# Designing a minibinder against an actinomycete DUF4279 protein

The target is a DUF4279 domain-containing protein from Actinomycetes.

Target sequence: MVDVPWKVRQYCYFWIASEVVSAADIADVLGISPDRTAVMGATRTSPRTVPPEHRWEIVCDVHGRIDQQATSVLNRIAPVTQQVRALVDRGDVRAGLMMVRFFDDEDGGYRAMGWWLNPDQVGLLAAMGAAIDADEYAGDFTAHSPD

Starting binder sequence: SFPEETRRPVDFLLEDDELPEPVRLRVVISDNGKVYAKIISSSPDVPESVKEKVVERLSEVFGVKPILSIEVR

The two are predicted to dock like this:
């Protein structure tokens, strides 16, 4: 584990989702066991919640900057790029890279905190028909002062 | 049923008898205990009553008021 001096919390995963194709079937097509799954319609209570789709996900197992984590995840999926593309080409399967960063530390150490993907990584995502999604959470200050 | 998996964003439909239809949400808890919730909607015009119910239900579960936002898709 490497200490992050500015304490920006961040993680990355690659996801495949479908209302039709199960996580088990995705795993069979790819030959990769997922780190996390969801089953569409598996209703929970308190509160009543329903997964809207099946999900198959692999999660970065390397701590570090978000772009290092993205590299780790993309290296895991790269060998099956064409299989991912075939799933996405069905029209009822979506795939993407998710990058999550929290800027909810008041230290202000998140300035100059960019990320990037190199051309090969961008090409890999395009070849798979995969999206990039980025969730960045700024903390209380924006939520408590909506005007 | 949220605590173990909400370190990563989780998408689900929230159902409640006082909601006219299920609400698609993405929820995540930061390591510092803040709860973030995103209503995923086809319209920027999410009724205030819907936003209030979402905050109510999530507050009951997590014991803190979530930081709510809208994502239009």
């Amino acid at each position: 584990m490497v200490d992050v001096p500015w304490k920006v919390r961040q993680y990355c995963y690659f996801w495949i989702a479908s209302e039709v194709v199960s996580a088990a079937d995705i795993a069979d097509v790819l030959g990769i066991s997922p780190d996390r799954t969801a089953v569409m319609g598996a209703t929970r209570t308190s509160p009543r919640t329903v997964p809207p789709e099946h999900r198959w996900e692999i999660v970065c197992d390397v701590h570090g900057r978000i772009d290092q984590q993205a590299t780790s995840v993309l290296n895991r999926i790269a060998p099956v790029t064409q299989q991912v593309r075939a799933l996405v080409d069905r029209g009822d399967v979506r795939a993407g890279l998710m990058m999550v960063r929290f800027f909810d530390d008041e230290d202000g150490g998140y300035r100059a905190m960019g990320w990037w993907l190199n051309p090969d990584q961008v090409g890999l995502l395009a070849a798979m028909g995969a999206a990039i999604d980025a969730d960045e959470y700024a903390g209380d200050f924006t939520a408590h002062s909506p005007d | 049923s949220f605590p173990e998996e909400t370190r990563r964003p989780v998408d689900f439909l929230l159902e409640d008898d006082e909601l006219p239809e299920p609400v698609r949400l993405r929820v995540v808890i930061s390591d510092n205990g803040k709860v973030y919730a995103k209503i995923i909607s086809s319209s920027p015009d999410v009724p205030e009553s819907v936003k209030e119910k979402v905050v109510e239900r999530l507050s009951e579960v997590f014991g803190v008021k979530p930081i709510l936002s809208i994502e239009v898709r």

All structures and effects on binding described here are computed estimates, and none has been tested experimentally.

## The binder's first strand and the target's R44–E53 loop

The first mutant was L13N/S30D. Binder L13 had paired its backbone with target V50 and packed on target P52, while binder S30 lay on target F102 and hydrogen-bonded to target D104. Carrying L13N/S30D, the binder was predicted to interact more strongly with the target, and this mutant became the incumbent. N13 kept the backbone pairing but left P52, and D30 put a negative charge beside D104. Elsewhere, binder F2 moved from target P47 to R44, and binder R57 reached P47. These contacts did not readily explain the gain.

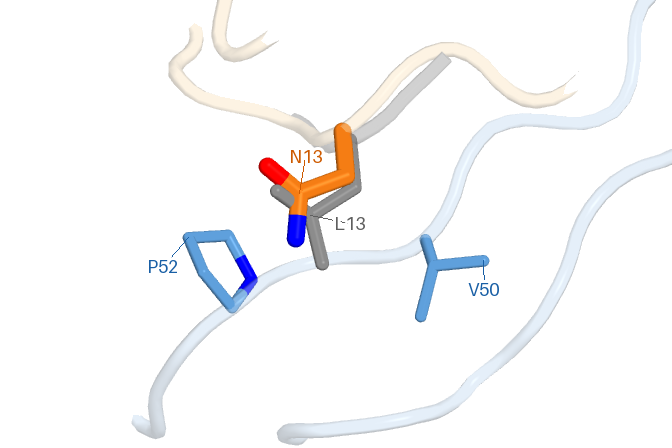
L13N beside target V50 and P52, with the old side chain in gray, the new one in orange and target residues in blue. Here and below, any dashes link polar atoms that lie close in one sampled model; only those that persist from model to model count as bonds in the text.

F12I/D31M changed binder F12, which rested on target T49, and binder D31, a loop residue against target R9. In this variant, predicted recognition of the target was poorer. Both new side chains kept those partners, but binder F2 lost target R44 and binder L14 lost target P47. Removing an acid beside an arginine may also have been costly.

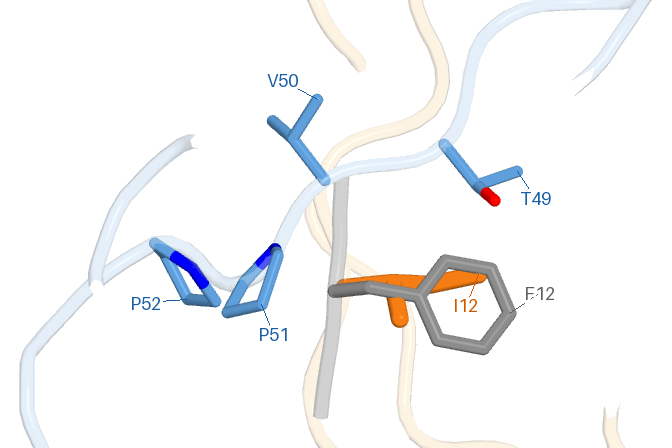
F12I with target T49, V50, P51 and P52.

F12Y/D31Y placed tyrosines at the same sites, facing target T49 and R9. If these substitutions were made, binding would probably be compromised. Binder Y12 added packing and a hydrogen bond with target R44, but binder F2 lost that residue and binder N32 lost a hydrogen bond to target D104. Both weaker mutants lacked the acid at binder position 31, suggesting that it suited target R9.

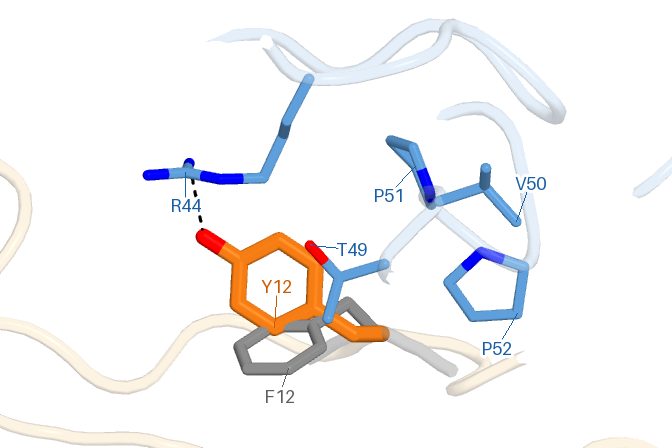
F12Y with target R44 and T49 through P52.

## The binder's helices and the loops around its first strand

F2M/Y36H replaced binder F2, an N-terminal helix residue lying on target R44, and binder Y36, a third-strand residue covering target F102 and Y137. With F2M/Y36H, predicted affinity fell sharply. M2 found no stable partner, and H36 retained only Y137. Lost aromatic packing was a plausible cause, though either site could have been responsible.

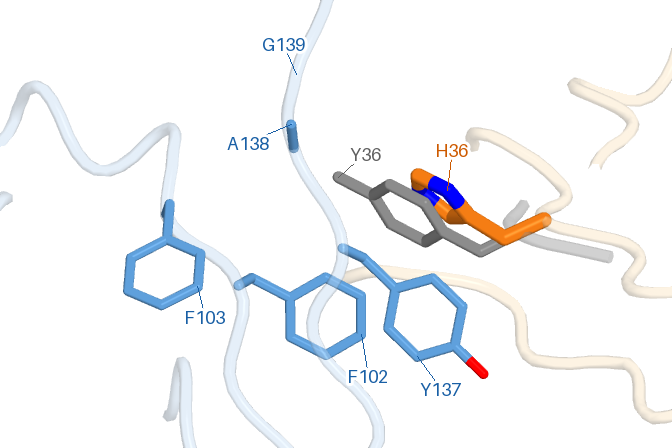
Y36H among target F102, F103, Y137, A138 and G139.

In R8Q/D17T, binder R8 had packed on target V59 and made a backbone hydrogen bond with target R36, whereas binder D17 had no steady contact. For binding, the pair was predicted to be harmful. Q8 preserved the arginine's contacts and T17 stayed unengaged, so the loss had no evident explanation at the interface.

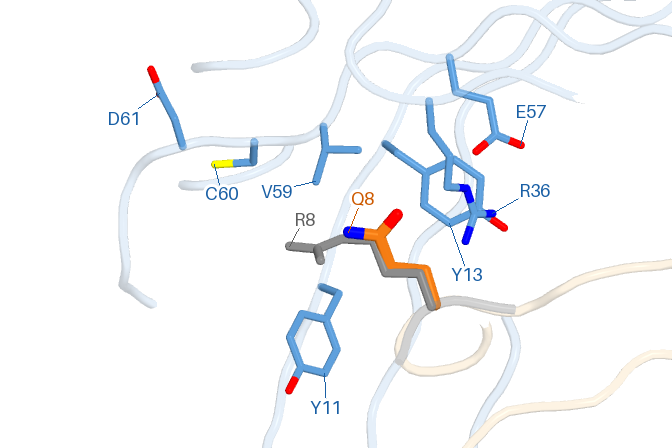
R8Q with surrounding target residues, including Y11, R36, V59 and D61.

N13L/V61A restored leucine at the binder position paired with target V50 and shortened binder V61, which packed on target P47 from the second helix. Carrying both, the binder formed a weaker modelled interaction than the incumbent. The backbone pairing survived, but A61 only grazed target S46 and P47, and binder F2 left target R44. A smaller side chain may have supported this target loop less well, although the reversion could also have contributed.

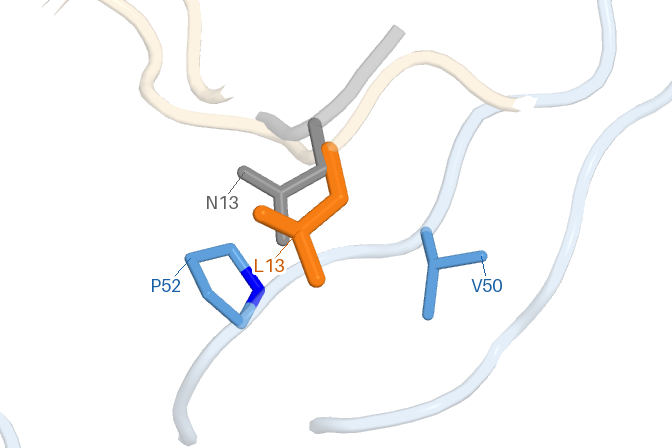
N13L next to target V50 and P52.

P9L/E15D altered the loops on either side of the first strand. Binder P9 sat against target Y13 and V100, with a backbone hydrogen bond to target R36. Binder E15 packed on target R48 and V50 and held R48 through both its backbone and a salt bridge. In this variant, predicted recognition was far poorer, and the binder could not be placed with confidence. Proline may have fixed a useful loop shape, and aspartate may have been too short to replace glutamate.

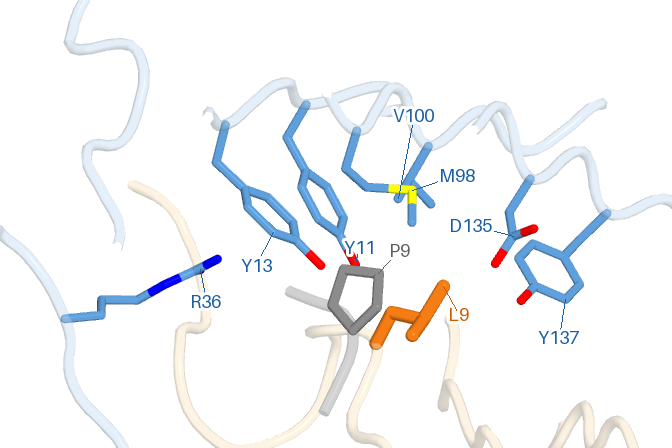
P9L with nearby target residues, including Y11, Y13, R36 and V100.

R8P/F12W changed binder R8, in contact with target R36 and V59, and binder F12, on target T49. If this pair were introduced, binding would probably be severely compromised. No reliable pose emerged. Proline restricts the backbone and lacks an amide hydrogen, while tryptophan needs more room than phenylalanine, so either could have disturbed the fit.

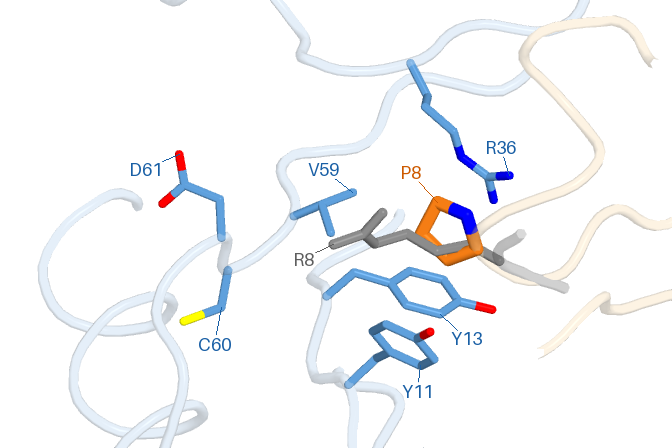
R8P with nearby target residues, including Y11, R36, V59 and D61.

R8Q/D31W again replaced binder R8 at target R36 and V59, this time together with binder D31 at target R9. With R8Q/D31W, computed affinity dropped. Q8 added packing on target Y11 and R36, and W31 reached target F102, but binder N32 lost a hydrogen bond to target D104. Extra packing apparently did not compensate, and a neutral residue at position 31 had once more accompanied a loss.

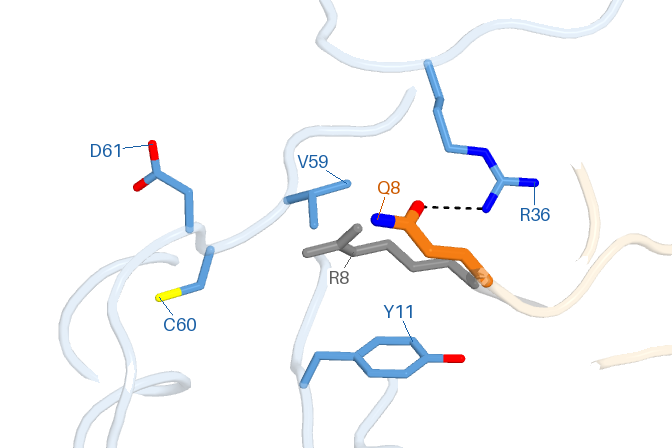
R8Q facing target Y11, R36, V59, C60 and D61.

## The binder's sheet and its adjoining loop

R24W/K38R changed two charged residues of the binder's sheet. R24 packed on target P52 and formed a salt bridge with target E53, and K38 formed one with target D135. For binding, these substitutions were predicted to be very harmful, and the model gave no dependable placement. Tryptophan could not supply the charge that complemented E53, making it the likelier culprit, though the bulkier tip of arginine at position 38 was not tested alone.

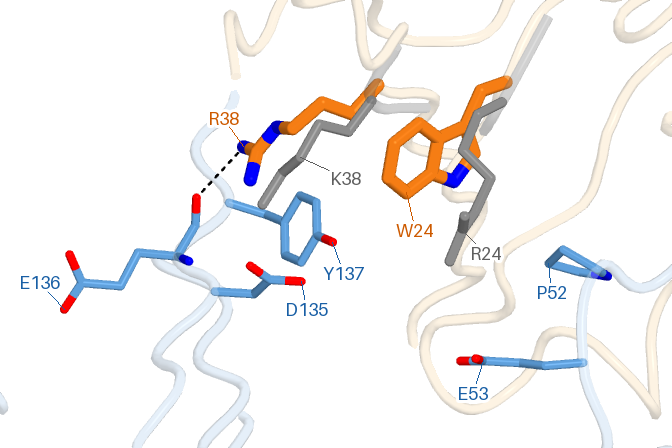
R24W and K38R with target P52, E53, D135, E136 and Y137.

R8Y/F12I returned to binder R8, against target R36 and V59, and binder F12, against target T49. Carrying this pair, the binder was predicted to bind more strongly, and it became the incumbent. Y8 packed on target Y11, R36, V59 and D61 and hydrogen-bonded to D61. I12 touched target V50 as well as T49, and binder D11 gained a salt bridge with target R55. Tyrosine seemed well matched to a partly greasy patch with an acid at its rim. F12I had already appeared in a weaker mutant, which pointed toward Y8 without isolating it.

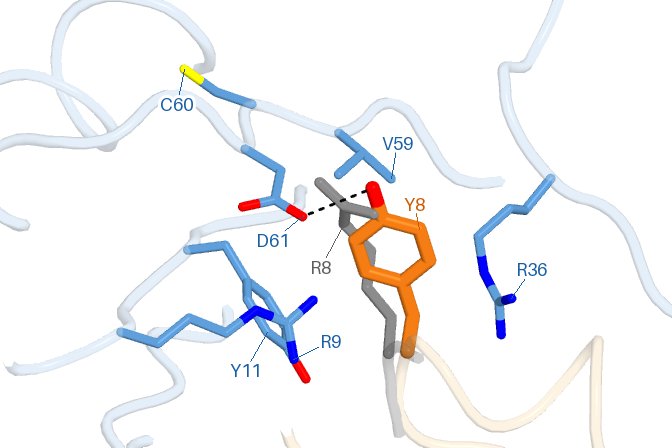
R8Y with nearby target residues, including Y11, R36, V59 and D61.

R26M/D30S edited the second strand, where binder R26 formed salt bridges with target D133 and D135, and binder D30 lay on target F102 close to the like-charged D104. In this variant, predicted recognition was better, and it took over as the incumbent. M26 had no lasting target contact, while the restored S30 hydrogen-bonded to D104. Binder I12 also reached target P51, and binder D17 paired with target R48. Relief of the repulsion at D104 was a plausible reason, which would imply that the first mutant had gained through N13. The salt bridges of R26 appeared dispensable.

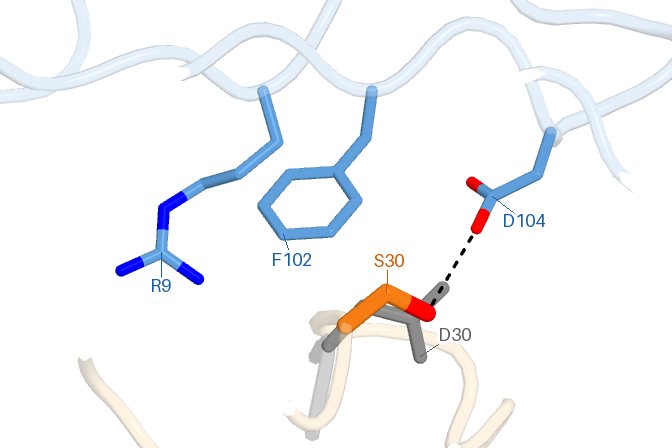
D30S with target R9, F102 and D104.

N13K/I67Y changed binder N13, backbone-paired with target V50, and binder I67, which touched target G139 from the fourth strand. If both were made, binding would probably be greatly weakened. Each new residue kept its predecessor's contact, but binder F2 lost target T49 and binder I12 lost target P51. These small shifts hardly accounted for so large a drop, although lysine may have been unwelcome near an arginine-rich target loop.

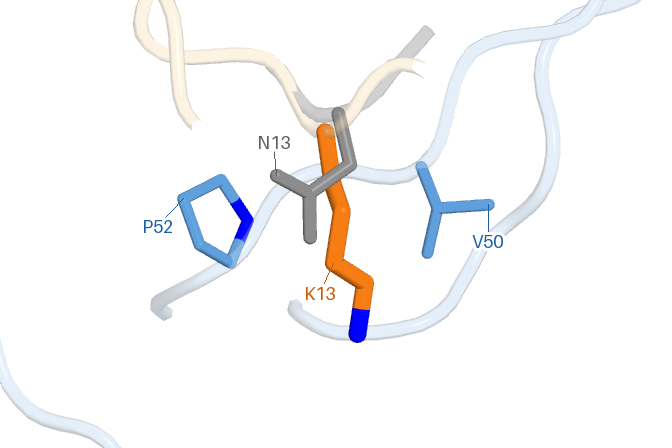
N13K beside target V50 and P52.

## The N-terminal segment and the target's F102–Y137 patch

E5T/Y36L replaced two residues with polar contacts. Binder E5 made a backbone hydrogen bond with target R36 and a salt bridge with target R44. Binder Y36 now packed on target F102, D104, Y137 and G139, hydrogen-bonding to D104 and the G139 backbone. With E5T/Y36L, predicted affinity fell steeply. T5 scarcely reached target R36, and L36 packed on target F102, Y137 and F141 without any hydrogen bond. Binder Y8 also lost target D61. Hydrophobic contact alone seemed a poor substitute for these polar interactions.

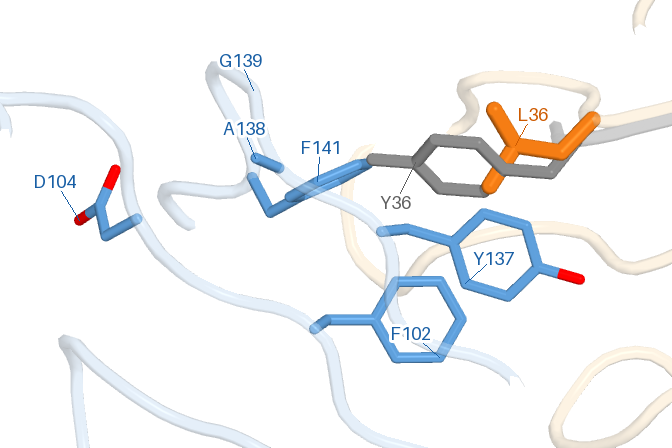
Y36L with nearby target residues, including F102, D104, Y137 and F141.

R7K/Y36H revisited binder Y36 on the same patch and changed binder R7, which had a backbone hydrogen bond to target Y11 and a salt bridge with target D61, but lay near the like-charged target R9. For binding, the pair was predicted to be essentially inconsequential, and the incumbent was retained. K7 only brushed Y11, so the arginine's contacts appeared expendable. H36 packed on target F102, D104 and Y137 and kept a hydrogen bond to D104. Histidine's acceptability here cast suspicion on F2M in the earlier F2M/Y36H mutant, although H36 had made fewer contacts in that background.

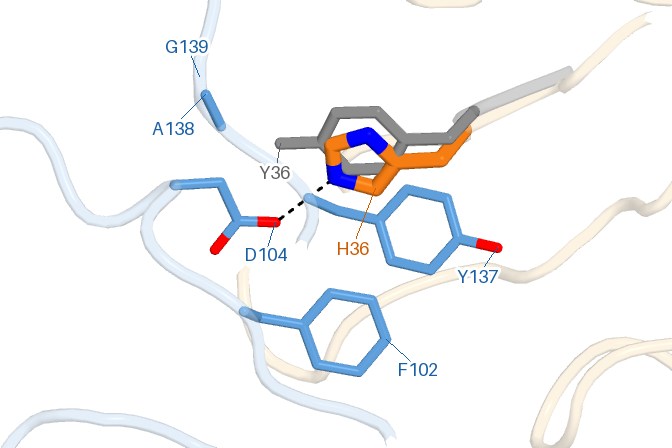
Y36H with target F102, D104, Y137, A138 and G139.

Y8I/R57S replaced binder Y8, which spanned target Y11, R36, V59 and D61, and binder R57, by then without a steady partner. Carrying Y8I/R57S, the binder formed a weaker predicted interaction than the incumbent. I8 packed on target Y11, Y13, R36 and V59 but lost D61, and S57 barely met target P47. Binder E5 also lost its salt bridge with target R44. Isoleucine's inability to hydrogen-bond with D61 may have contributed.

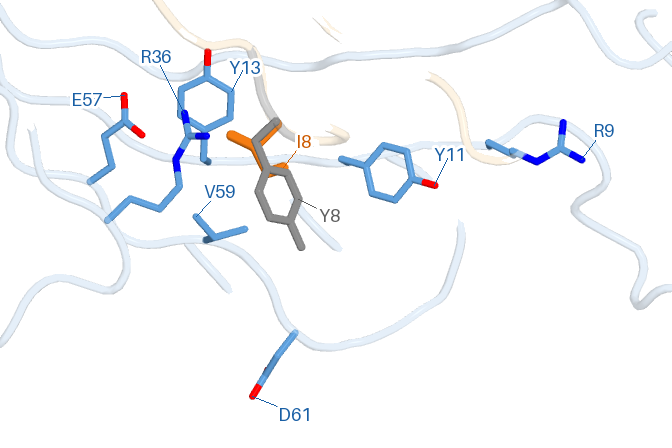
Y8I with surrounding target residues, including Y11, Y13, R36, V59 and D61.

F2A/E5A trimmed the N-terminal helix, where binder F2 packed on target P47 and T49, and binder E5 engaged target R36 and R44. In this variant, predicted recognition was much poorer. Neither alanine held a steady contact, and binder Y8 lost its hold on target D61. These helix side chains probably helped seat the following loop as well as making contacts of their own.

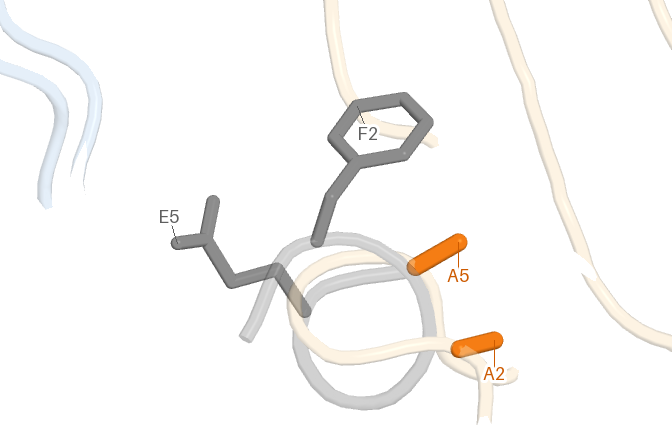
F2A/E5A, with the old binder laid onto the new pose and no target residue close enough to be drawn.

## What the predictions favor at this interface

The best design was the incumbent left by R26M/D30S, which differed from the start by R8Y/F12I/L13N/R26M. It had a confidently modelled interface and was predicted to bind far better than the starting binder.

Final binder sequence: SFPEETRYPVDINLEDDELPEPVRLMVVISDNGKVYAKIISSSPDVPESVKEKVVERLSEVFGVKPILSIEVR

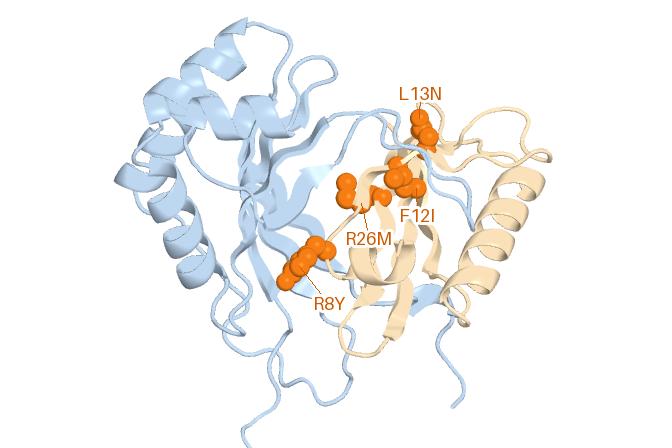
The final complex, with the target in pale blue, the binder in pale orange and the side chains that differ from the start as orange spheres.

Because substitutions came in pairs, the preferences at single positions remained inferences. Along the target's R44–E53 loop, the predictions favored backbone pairing from binder N13 and E15, hydrophobic packing from binder F2, I12, L14 and V61, and complementary charges: binder E5 for target R44, binder E15 for target R48 and binder R24 for target E53.

On the target's sheet, they favored tyrosine at binder position 8, able both to pack and to hydrogen-bond with target D61, followed by proline against target Y13 and V100. Around target F102, D104 and Y137, they favored a small neutral hydrogen-bonding residue at binder position 30 and a polar aromatic at 36, preferably tyrosine. Aspartate at binder position 31 suited target R9, and lysine at 38 paired with target D135. Arginine seemed unnecessary at binder positions 7 and 26.

The predictions argued against stripping the side chains from binder positions 2 and 5, putting proline at 8 or removing it from 9, placing large neutral residues at 24 or 31, combining lysine at 13 with tyrosine at 67, and giving up hydrogen bonding at 36.